Substitutions in a nanobody designed against a methyltransferase

The target is a methyltransferase from a Deltaproteobacteria bacterium.

Target sequence: MTNQKENTSRNDRIYAVIREIPPGCVLTYGQVAMLAETPRGHRLVAAALRGSGSLLRLPWQRVVAKHSRKKGRIATKGDDATEQRALLVREGVSVDPAGLISLEAHGWLPID

Starting nanobody, numbered sequentially along the chain: QVQLVESGGGLVQPGGSLRLSCAASGFLFRLYTMGWFRQDPGKEREFVAALNLVYGKTAYADSVKGRFTISRDNAKNTLYLQMNNPKPEDTAVYYCARGRPPIRGFTVEDFEYWGQGTQVTVSS

The two are predicted to dock like this:
């Protein structure tokens, strides 16, 4: 009961961060976790999106895996990856053939 | 319904101090870069200071470095500008602004929402 209440609050913070990502911008799972005050929580972000992302009409496409300091990557699979690419391209995000995205060009947070 | 409301302006003596506040609402405050600008009548707004609320990084115009300090209180969704040792040339209307994501610089065009401003007058 207490753990379920804490999980719901954490998920609400995660959802609030994701809703703030502007069209044409992306965050990594780790950046969402940091902004949602969920330490070491990048996998918890992925789980929260799998559980409720579509039903909550979240801009889930704007959340990507970290590939390197300067690159994000589509890490969803199959039809979800095809849909994520299409949604991002519609928003003006460049996605290369390997699914890589420039965080310098499209990252919401500046590169340090 | 982004709102930015400045307060704390007024008359201050040279060498004194004044603290401006900007109450923010309608967005997740801690996720943005916020800034202060100022404007003399008939002139364009000029950059004063900015704070990236995510990383805590600050920037200042050369004319205010060492005298003005930008800060925040995330719990109150409030941005501050501490104005120490003000000079007559600091007399202006001061504006709070929220930066466009992603922020690329500190010109007027880099900021998308603005408060209505608060007058600061430094007596001579």

None of these binders has been made or tested, and all structures and binding effects are computed predictions.

The starting binder has no reliably modelled position on the target. Do Arg30 to Trp in its CDR1 loop, with Asn52 to Leu and Tyr55 to Trp in CDR2, give it better affinity? No, predicted affinity is poorer, and the starting design stays. The variant cannot be placed reliably either, so no contacts explain the difference.

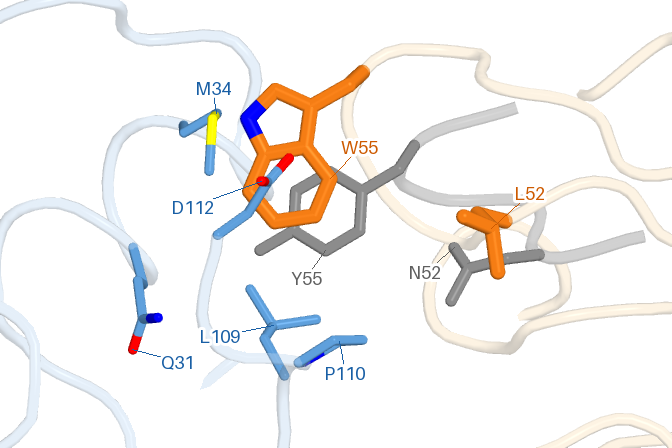
Binder Tyr55 to Trp and Asn52 to Leu, with old side chains gray, new ones orange, and target Gln31, Met34, Leu109, Pro110 and Asp112 blue. Dashes in these pictures mark polar contacts in a single prediction; only those that persist from model to model count as bonds in the text.

Should we worry that Tyr32 to Arg in CDR1 and Arg104 to Lys in CDR3, neither with known contacts yet, might harm binding? Yes, binding is predicted to worsen. The binder still has no settled position to suggest a cause, and both substitutions are dropped.

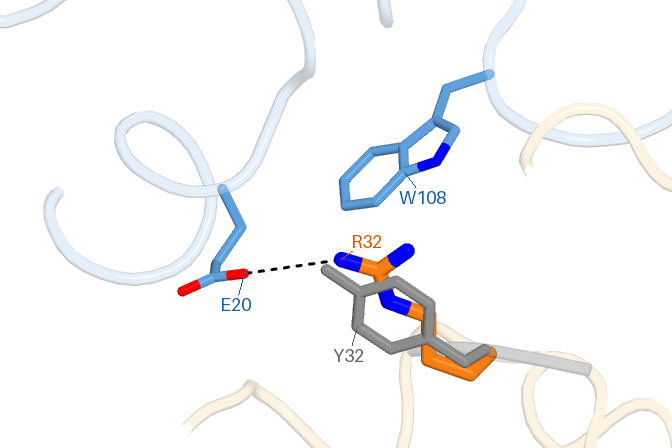
Binder Tyr32 to Arg, with target Glu20 and Trp108.

Are Leu53 to Pro and Val54 to Met in CDR2, with Gly99 to Gln in CDR3, likely to strengthen the starting design's binding? Yes, the prediction improves, and this becomes the best design so far. The binder now takes a definite position, with Pro53 against target Leu109 and Met54 among target Gln31, Met34, Leu35 and Leu109. Its Gln99 makes no lasting contact. Proline may steady the loop while methionine fits a largely nonpolar patch, but the credit cannot be divided.

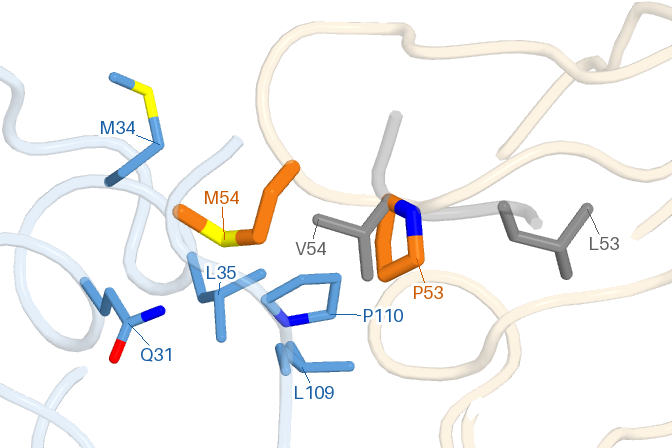
Binder Val54 to Met and Leu53 to Pro, with target Gln31, Met34, Leu35 and Leu109.

Binder Pro53 rests on target Leu109, while binder Lys57 touches target Asp112 and hydrogen bonds to its backbone. How do Pro53 to Gly and Lys57 to Phe affect the thermodynamic favourability of binding? It is predicted to fall sharply, so neither is kept. The variant has no dependable placement. Glycine may loosen the loop, and a phenylalanine side chain cannot supply lysine's hydrogen bond.

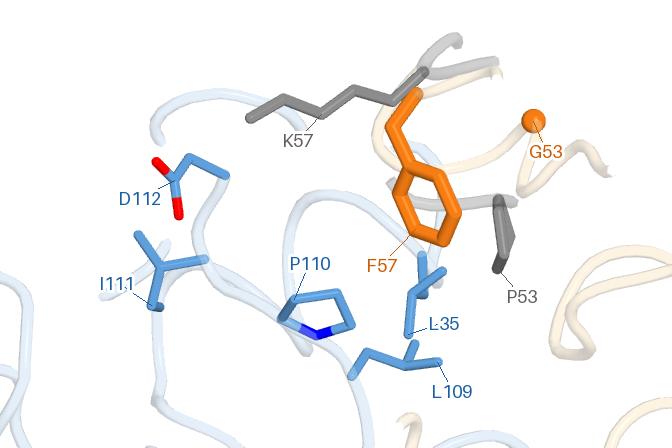
Binder Lys57 to Phe and Pro53 to Gly, laid onto the earlier design's pose, with target Leu109, Ile111 and Asp112.

Binder Arg104 lies against target Gly107 and hydrogen bonds to its backbone. Does Arg104 to Ile, together with Pro53 to Ala beside target Leu109, leave binding intact? No, modelled binding is badly impaired, and the variant is set aside. Its position becomes uncertain, perhaps because isoleucine lacks arginine's hydrogen bond donors, or because alanine lacks proline's rigidity.

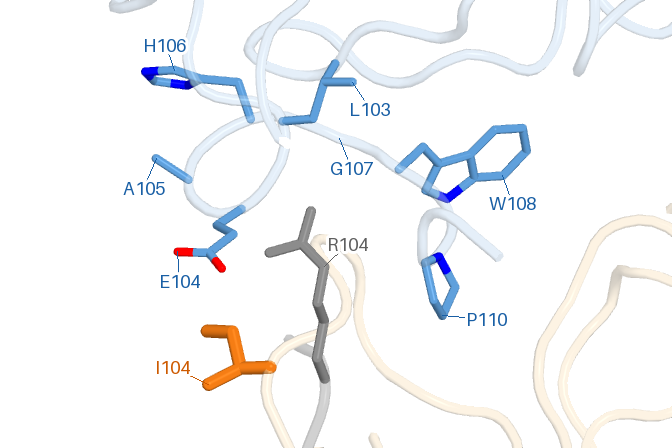
Binder Arg104 to Ile, with the target loop from Leu103 to Trp108.

Binder Leu31, in CDR1, nestles among target Val17, Glu20, Leu35 and Trp108. True or false: Leu31 to Phe, with Pro53 to Tyr beside target Leu109, changes binding very little? False; predicted binding deteriorates greatly, and the pair is rejected. No clear arrangement of the complex emerges. Either aromatic ring may be too bulky for the space it inherits.

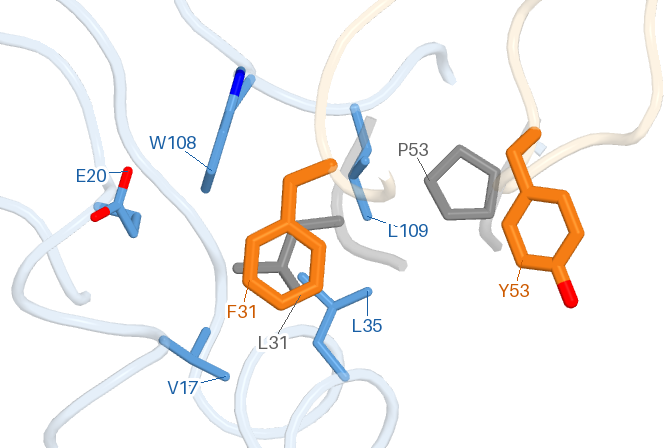
Binder Leu31 to Phe and Pro53 to Tyr, with target Val17, Glu20, Leu35, Trp108 and Leu109.

Binder Asn52 touches target Pro110, whereas binder Ile103 in CDR3 has no consistent partner. Do Asn52 to Leu and Ile103 to Ser give better affinity than the best design so far has? Yes, computed affinity is better, and both carry forward. Leu52 still meets target Pro110, Ser103 stays free, and binder Leu28 gains a contact with target Ala16. Leucine may suit the nonpolar proline ring, or serine may be preferable to an unused hydrophobic side chain.

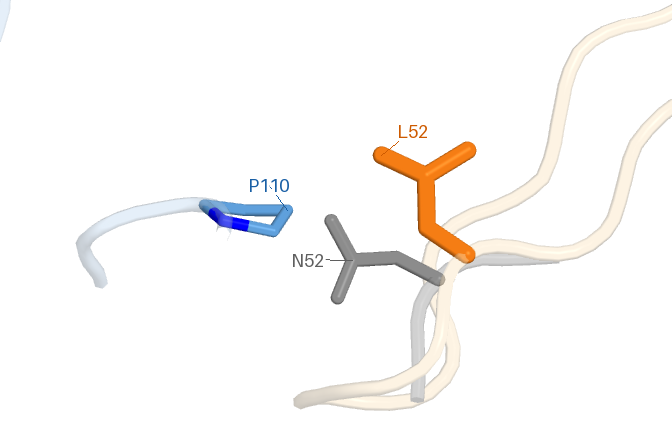
Binder Asn52 to Leu, with target Pro110.

Binder Arg30 hydrogen bonds to the target backbone at Leu35, and binder Arg104 does so at target Glu104 and Gly107. Is there reason to fear Arg30 to Lys with Arg104 to Asn? Yes, binding is expected to worsen, so both arginines stay. Lys30 forms a salt bridge with target Glu37, but Asn104 holds nothing steadily, probably because it is too short. The new charge pair apparently does not repay the lost backbone bonds.

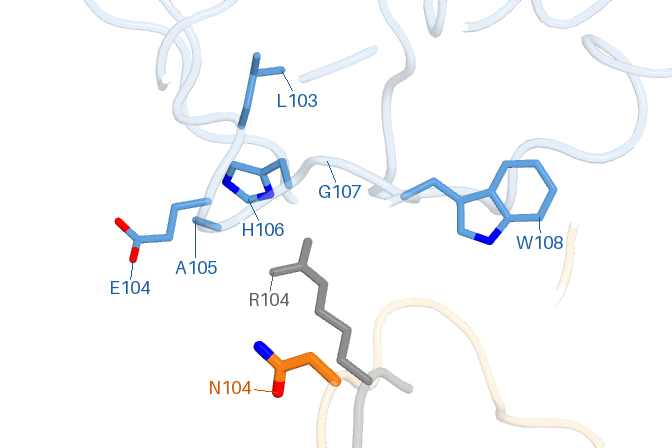
Binder Arg104 to Asn, with target Glu104, Ala105 and Gly107.

Binder Leu52 sits on target Pro110, and binder Gly56 in CDR2 has no regular contact. Are Leu52 to Asn and Gly56 to Asp likely to strengthen binding? Yes, that is the prediction, and both are adopted. The restored Asn52 hydrogen bonds to the backbone of target Pro110. Asp56 stays unengaged, but neighbouring Lys57 gains contact with target Ile111 and a salt bridge with target Asp112. Binder Leu28 and Tyr55 release target Ala16 and Asp112, respectively. Since position 52 merely reverts, Asp56 may help indirectly by shaping the loop, though it is not tried alone.

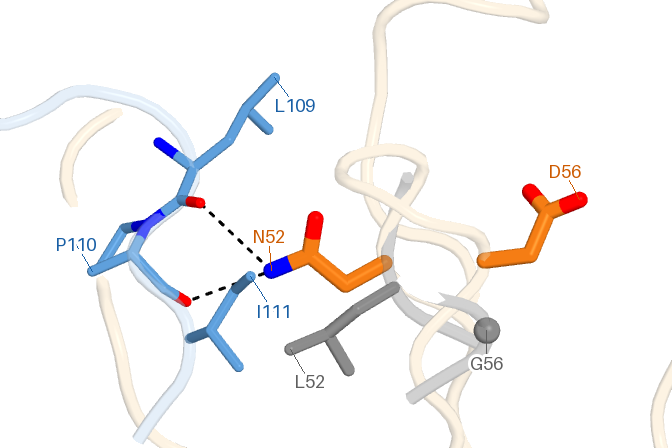
Binder Leu52 to Asn and Gly56 to Asp, with target Leu109, Pro110 and Ile111.

Binder Arg104 now bonds to the backbone of target Glu104, Ala105 and Gly107 and leans on target Pro110. How does Arg104 to Lys, with Pro53 to Thr beside target Leu109, affect the favourability of binding? It drops steeply in the prediction, and neither is retained. The binder loses its defined position. Lysine keeps the charge but lacks arginine's broad array of donors, which may matter here, although losing the proline could also be responsible.

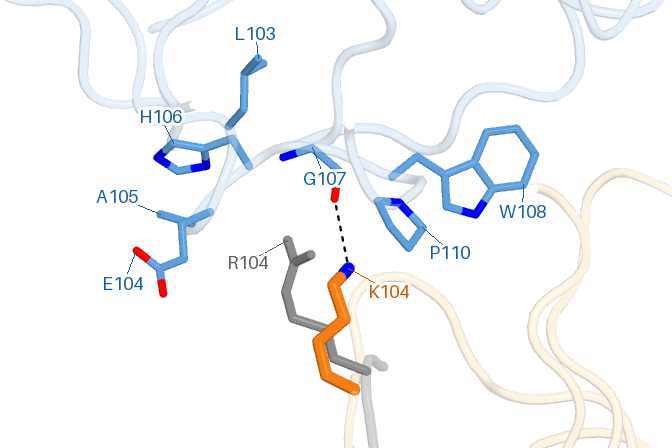
Binder Arg104 to Lys, with target Glu104, Ala105, Gly107 and Pro110.

Binder Asn52 bonds to the backbone of target Pro110, and binder Met54 touches target Gln31, Met34, Leu35, Leu109 and Ile111. Do Asn52 to Ile and Met54 to Val leave binding intact? Yes, predicted binding is essentially untouched, and the best design so far stands. Ile52 rests against target Pro110, and Val54 keeps methionine's partners except target Ile111. Elsewhere the binder gains contacts at target Ala16, Trp108 and Asp112 and loses some at target Pro110 and Ile111, changes that may roughly cancel.

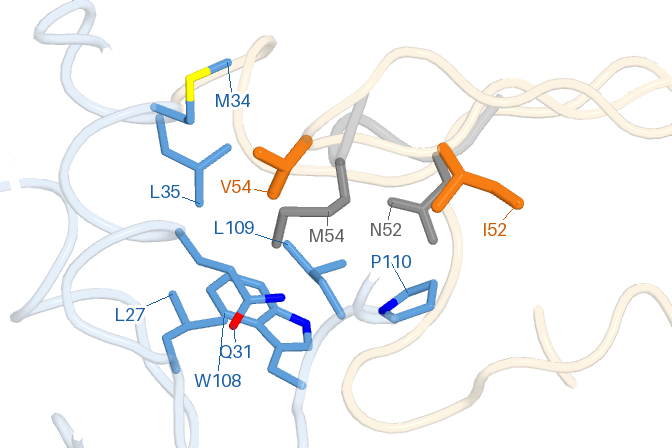
Binder Met54 to Val and Asn52 to Ile, with target Gln31, Met34, Leu35, Leu109 and Pro110.

Binder Lys57 touches target Ile111 and pairs with target Asp112, while binder Pro102 in CDR3 meets target Cys25. True or false: Lys57 to Trp with Pro102 to Phe makes little difference? False; computed binding is far worse, and the variant is discarded. It cannot be positioned with confidence. Trading a flexible, charged lysine for a large ring is a plausible cause, but Phe102 may contribute.

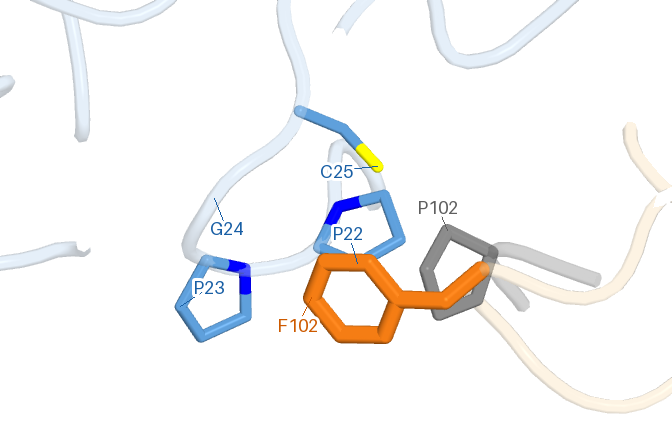
Binder Pro102 to Phe, with target Pro22, Pro23, Gly24 and Cys25.

Binder Pro53 and Met54 both touch target Leu109, and the methionine also covers the patch around target Leu35. Do Pro53 to Ile and Met54 to Val give better affinity? No, predicted affinity is about equal, so neither is taken up. The binder shifts, leaving Ile53 without a stable partner and Val54 on target Leu35 and Leu109. Binder Asn52 loses its bond to target Pro110, among other losses, while CDR1 gains contacts with target Ala16, Glu20 and Trp108. Proline therefore seems replaceable when other contacts compensate.

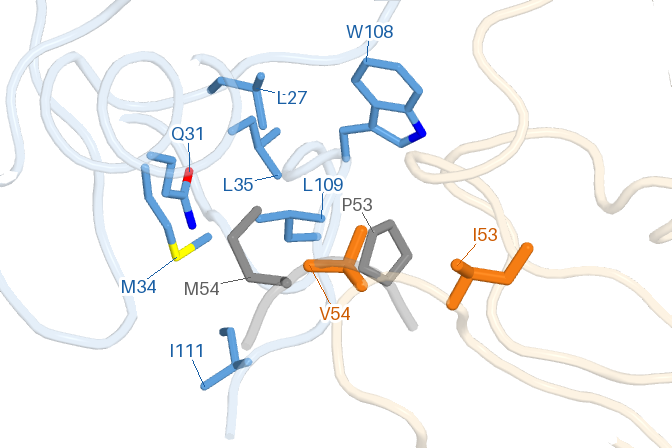
Binder Met54 to Val and Pro53 to Ile, with target Gln31, Met34, Leu35, Leu109 and Ile111.

Binder Tyr32 hydrogen bonds to target Glu20 and lies against target Trp108, and binder Pro102 touches target Cys25. Should Tyr32 to Trp with Pro102 to Tyr worry us? No, the pair is predicted to enhance binding, and it carries forward. Trp32 keeps both interactions and also presses against target Glu20. Tyr102 covers target Gly24 and Cys25 and bonds to the backbone of target Pro23, while binder Asn52 gains contact with target Leu109. Both new rings offer more surface along with a hydrogen bond donor, so either could explain the gain.

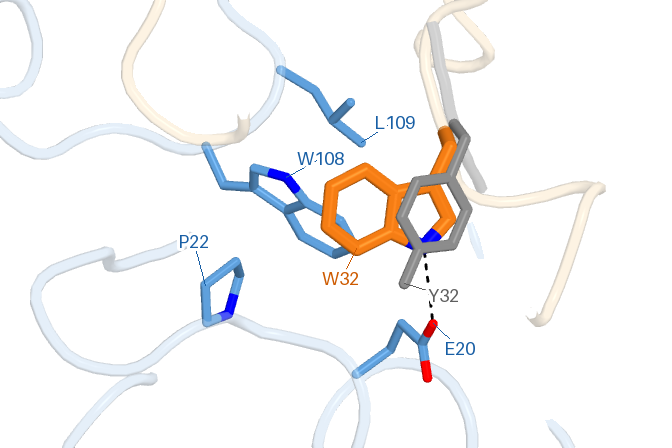
Binder Tyr32 to Trp, with target Glu20, Pro22, Trp108 and Leu109.

Binder Arg30 bonds to the backbone of target Leu35, and binder Ser103 only grazes target Pro110. Are Arg30 to Ser and Ser103 to Arg likely to strengthen binding? No, they are predicted to weaken it greatly and are dropped. Neither new side chain engages the target steadily. Despite some new contacts elsewhere, binder Asn52 loses its backbone bonds to target Leu109 and Pro110. Serine is probably too short to replace Arg30, and Arg103 may disturb the neighbouring loop.

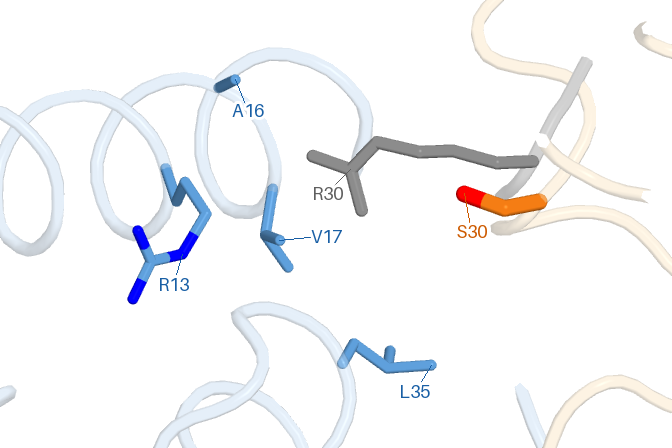
Binder Arg30 to Ser, with target Arg13, Ala16, Val17 and Leu35.

Binder Asn52 bonds to the backbone of target Leu109 and Pro110, and binder Tyr55 lies on target Met34 and Ile111. What do Asn52 to Asp and Tyr55 to Phe do to the favourability of binding? It is computed to go far down, and both are rejected. No trustworthy placement remains. Aspartate lacks the amide's donor and may put a negative charge near backbone carbonyls, though the missing tyrosine hydroxyl could matter too.

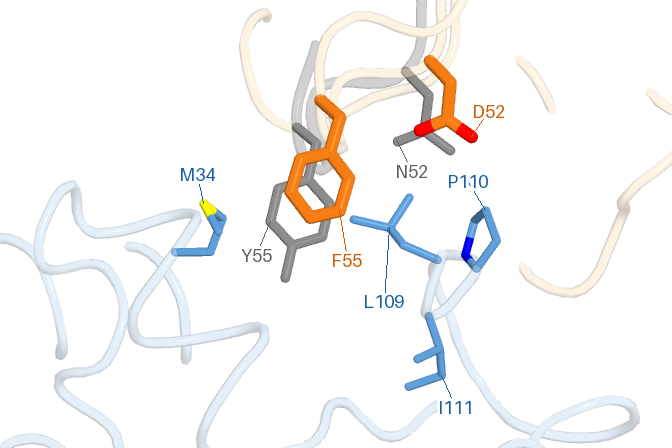
Binder Tyr55 to Phe and Asn52 to Asp, with target Met34, Leu109, Pro110 and Ile111.

Binder Tyr102 bonds to the backbone of target Pro23 and covers target Gly24 and Cys25. Does Tyr102 to His leave binding intact? Yes, and predicted binding improves, making this the best design so far. As the only substitution, histidine earns the credit, but its contacts are the same and do not explain the gain. Its smaller ring may simply fit this target loop more comfortably.

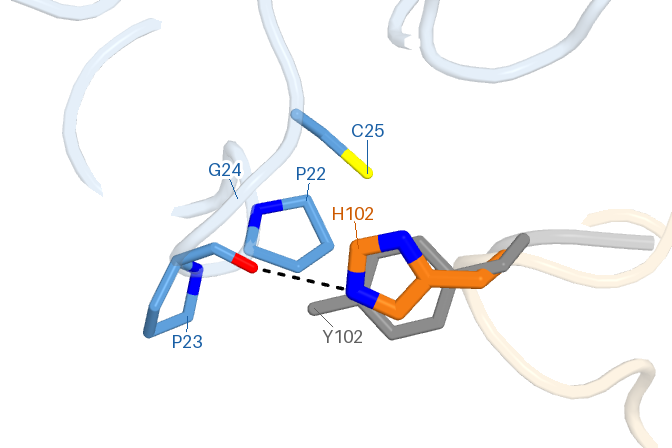
Binder Tyr102 to His, with target Pro22, Pro23, Gly24 and Cys25.

Binder Pro101, in CDR3, rests against target Pro22. True or false: Pro101 to Arg hardly changes binding? False; modelled binding deteriorates severely, and proline stays. Arg101 keeps that contact, adds a salt bridge and a backbone hydrogen bond with target Glu20, and bonds through its own backbone to target Trp108. However, binder Trp32 loses its hold on target Glu20, and binder Arg30 its bond to target Leu35. The arginine seems to compete for a partner already in use, and removing proline may also relax the loop.

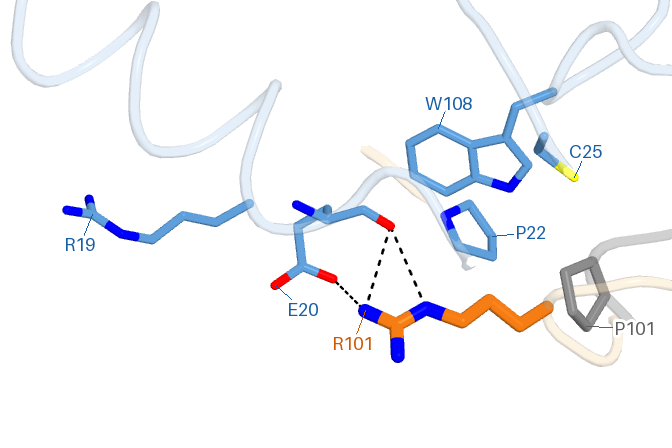
Binder Pro101 to Arg, with target Glu20, Pro22 and Trp108.

Binder Thr33 in CDR1 just brushes target Leu109, while binder Arg104 bonds to the backbone of target Glu104, Ala105 and Gly107. Do Thr33 to Val and Arg104 to Phe give better affinity? No, predicted affinity is much poorer, and neither is kept. Val33 remains marginal, and Phe104 touches target Glu104 and Pro110 without hydrogen bonding. Binder Asn52 lets go of target Leu109, and binder His102 moves its bond from target Pro23 to Ala105. Losing arginine's network is the likelier cause, although the valine is not tested separately.

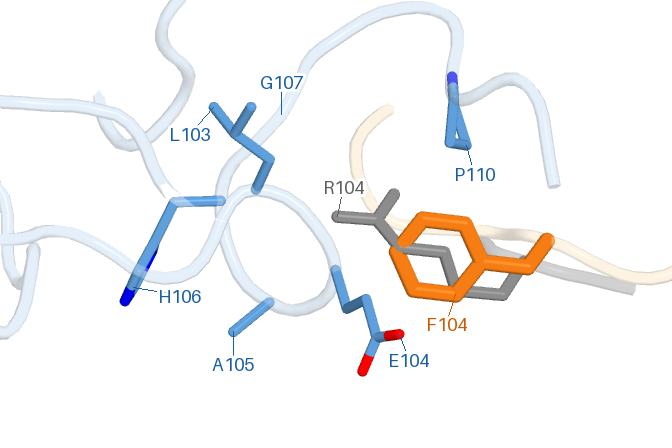
Binder Arg104 to Phe, with target Glu104, Ala105, Gly107 and Pro110.

The best design overall is the variant that introduces His102, and it is predicted to bind far better than the start. Relative to the starting sequence, it carries Tyr32 to Trp, Leu53 to Pro, Val54 to Met, Gly56 to Asp, Gly99 to Gln, Pro102 to His and Ile103 to Ser, and its interface is modelled with confidence.

Final sequence: QVQLVESGGGLVQPGGSLRLSCAASGFLFRLWTMGWFRQDPGKEREFVAALNPMYDKTAYADSVKGRFTISRDNAKNTLYLQMNNPKPEDTAVYYCARQRPHSRGFTVEDFEYWGQGTQVTVSS

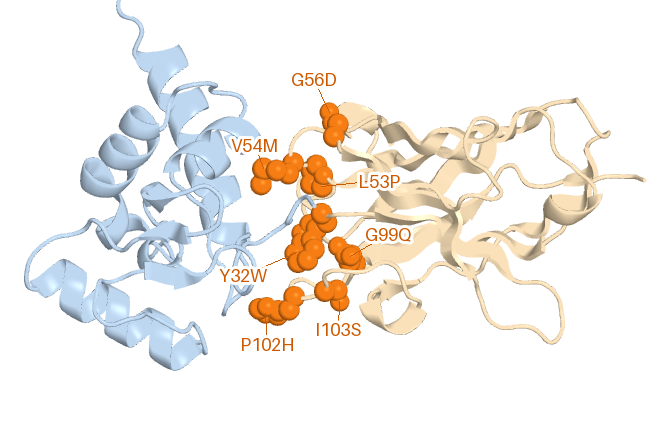
The whole final complex, with the target pale blue, the binder pale orange, and side chains that differ from the start as orange spheres.

The predictions favour a binder that combines nonpolar packing with hydrogen bonds to the target's backbone. For packing, they favour Leu31 against target Val17, Glu20 and Leu35, and a hydrogen bonding aromatic such as Trp32 against target Glu20 and Trp108. Binder Pro53, Met54 and Tyr55 cover the patch around target Met34, Leu35 and Leu109, and binder Pro101 sits on target Pro22. Valine at binder position 54 is tolerated alongside isoleucine at 52 or 53.

For backbone bonds, they favour side chains that can donate: Arg30 to target Leu35, Asn52 to target Leu109 and Pro110, His102 to target Pro23, and Arg104 to target Glu104, Ala105 and Gly107. Binder position 52 also accepts leucine or isoleucine, whereas every variant replacing Arg104 fares worse, even with lysine.

The clearest thing to avoid in the binder is arginine at 101, which adds contacts but displaces existing ones. The predictions also disfavour variants that replace Arg30, put aromatics at 31 or 57, put aspartate at 52, or put glycine, alanine, threonine or tyrosine at 53. Those warnings, like the one for Arg104, are less certain because each substitution comes with at least one other.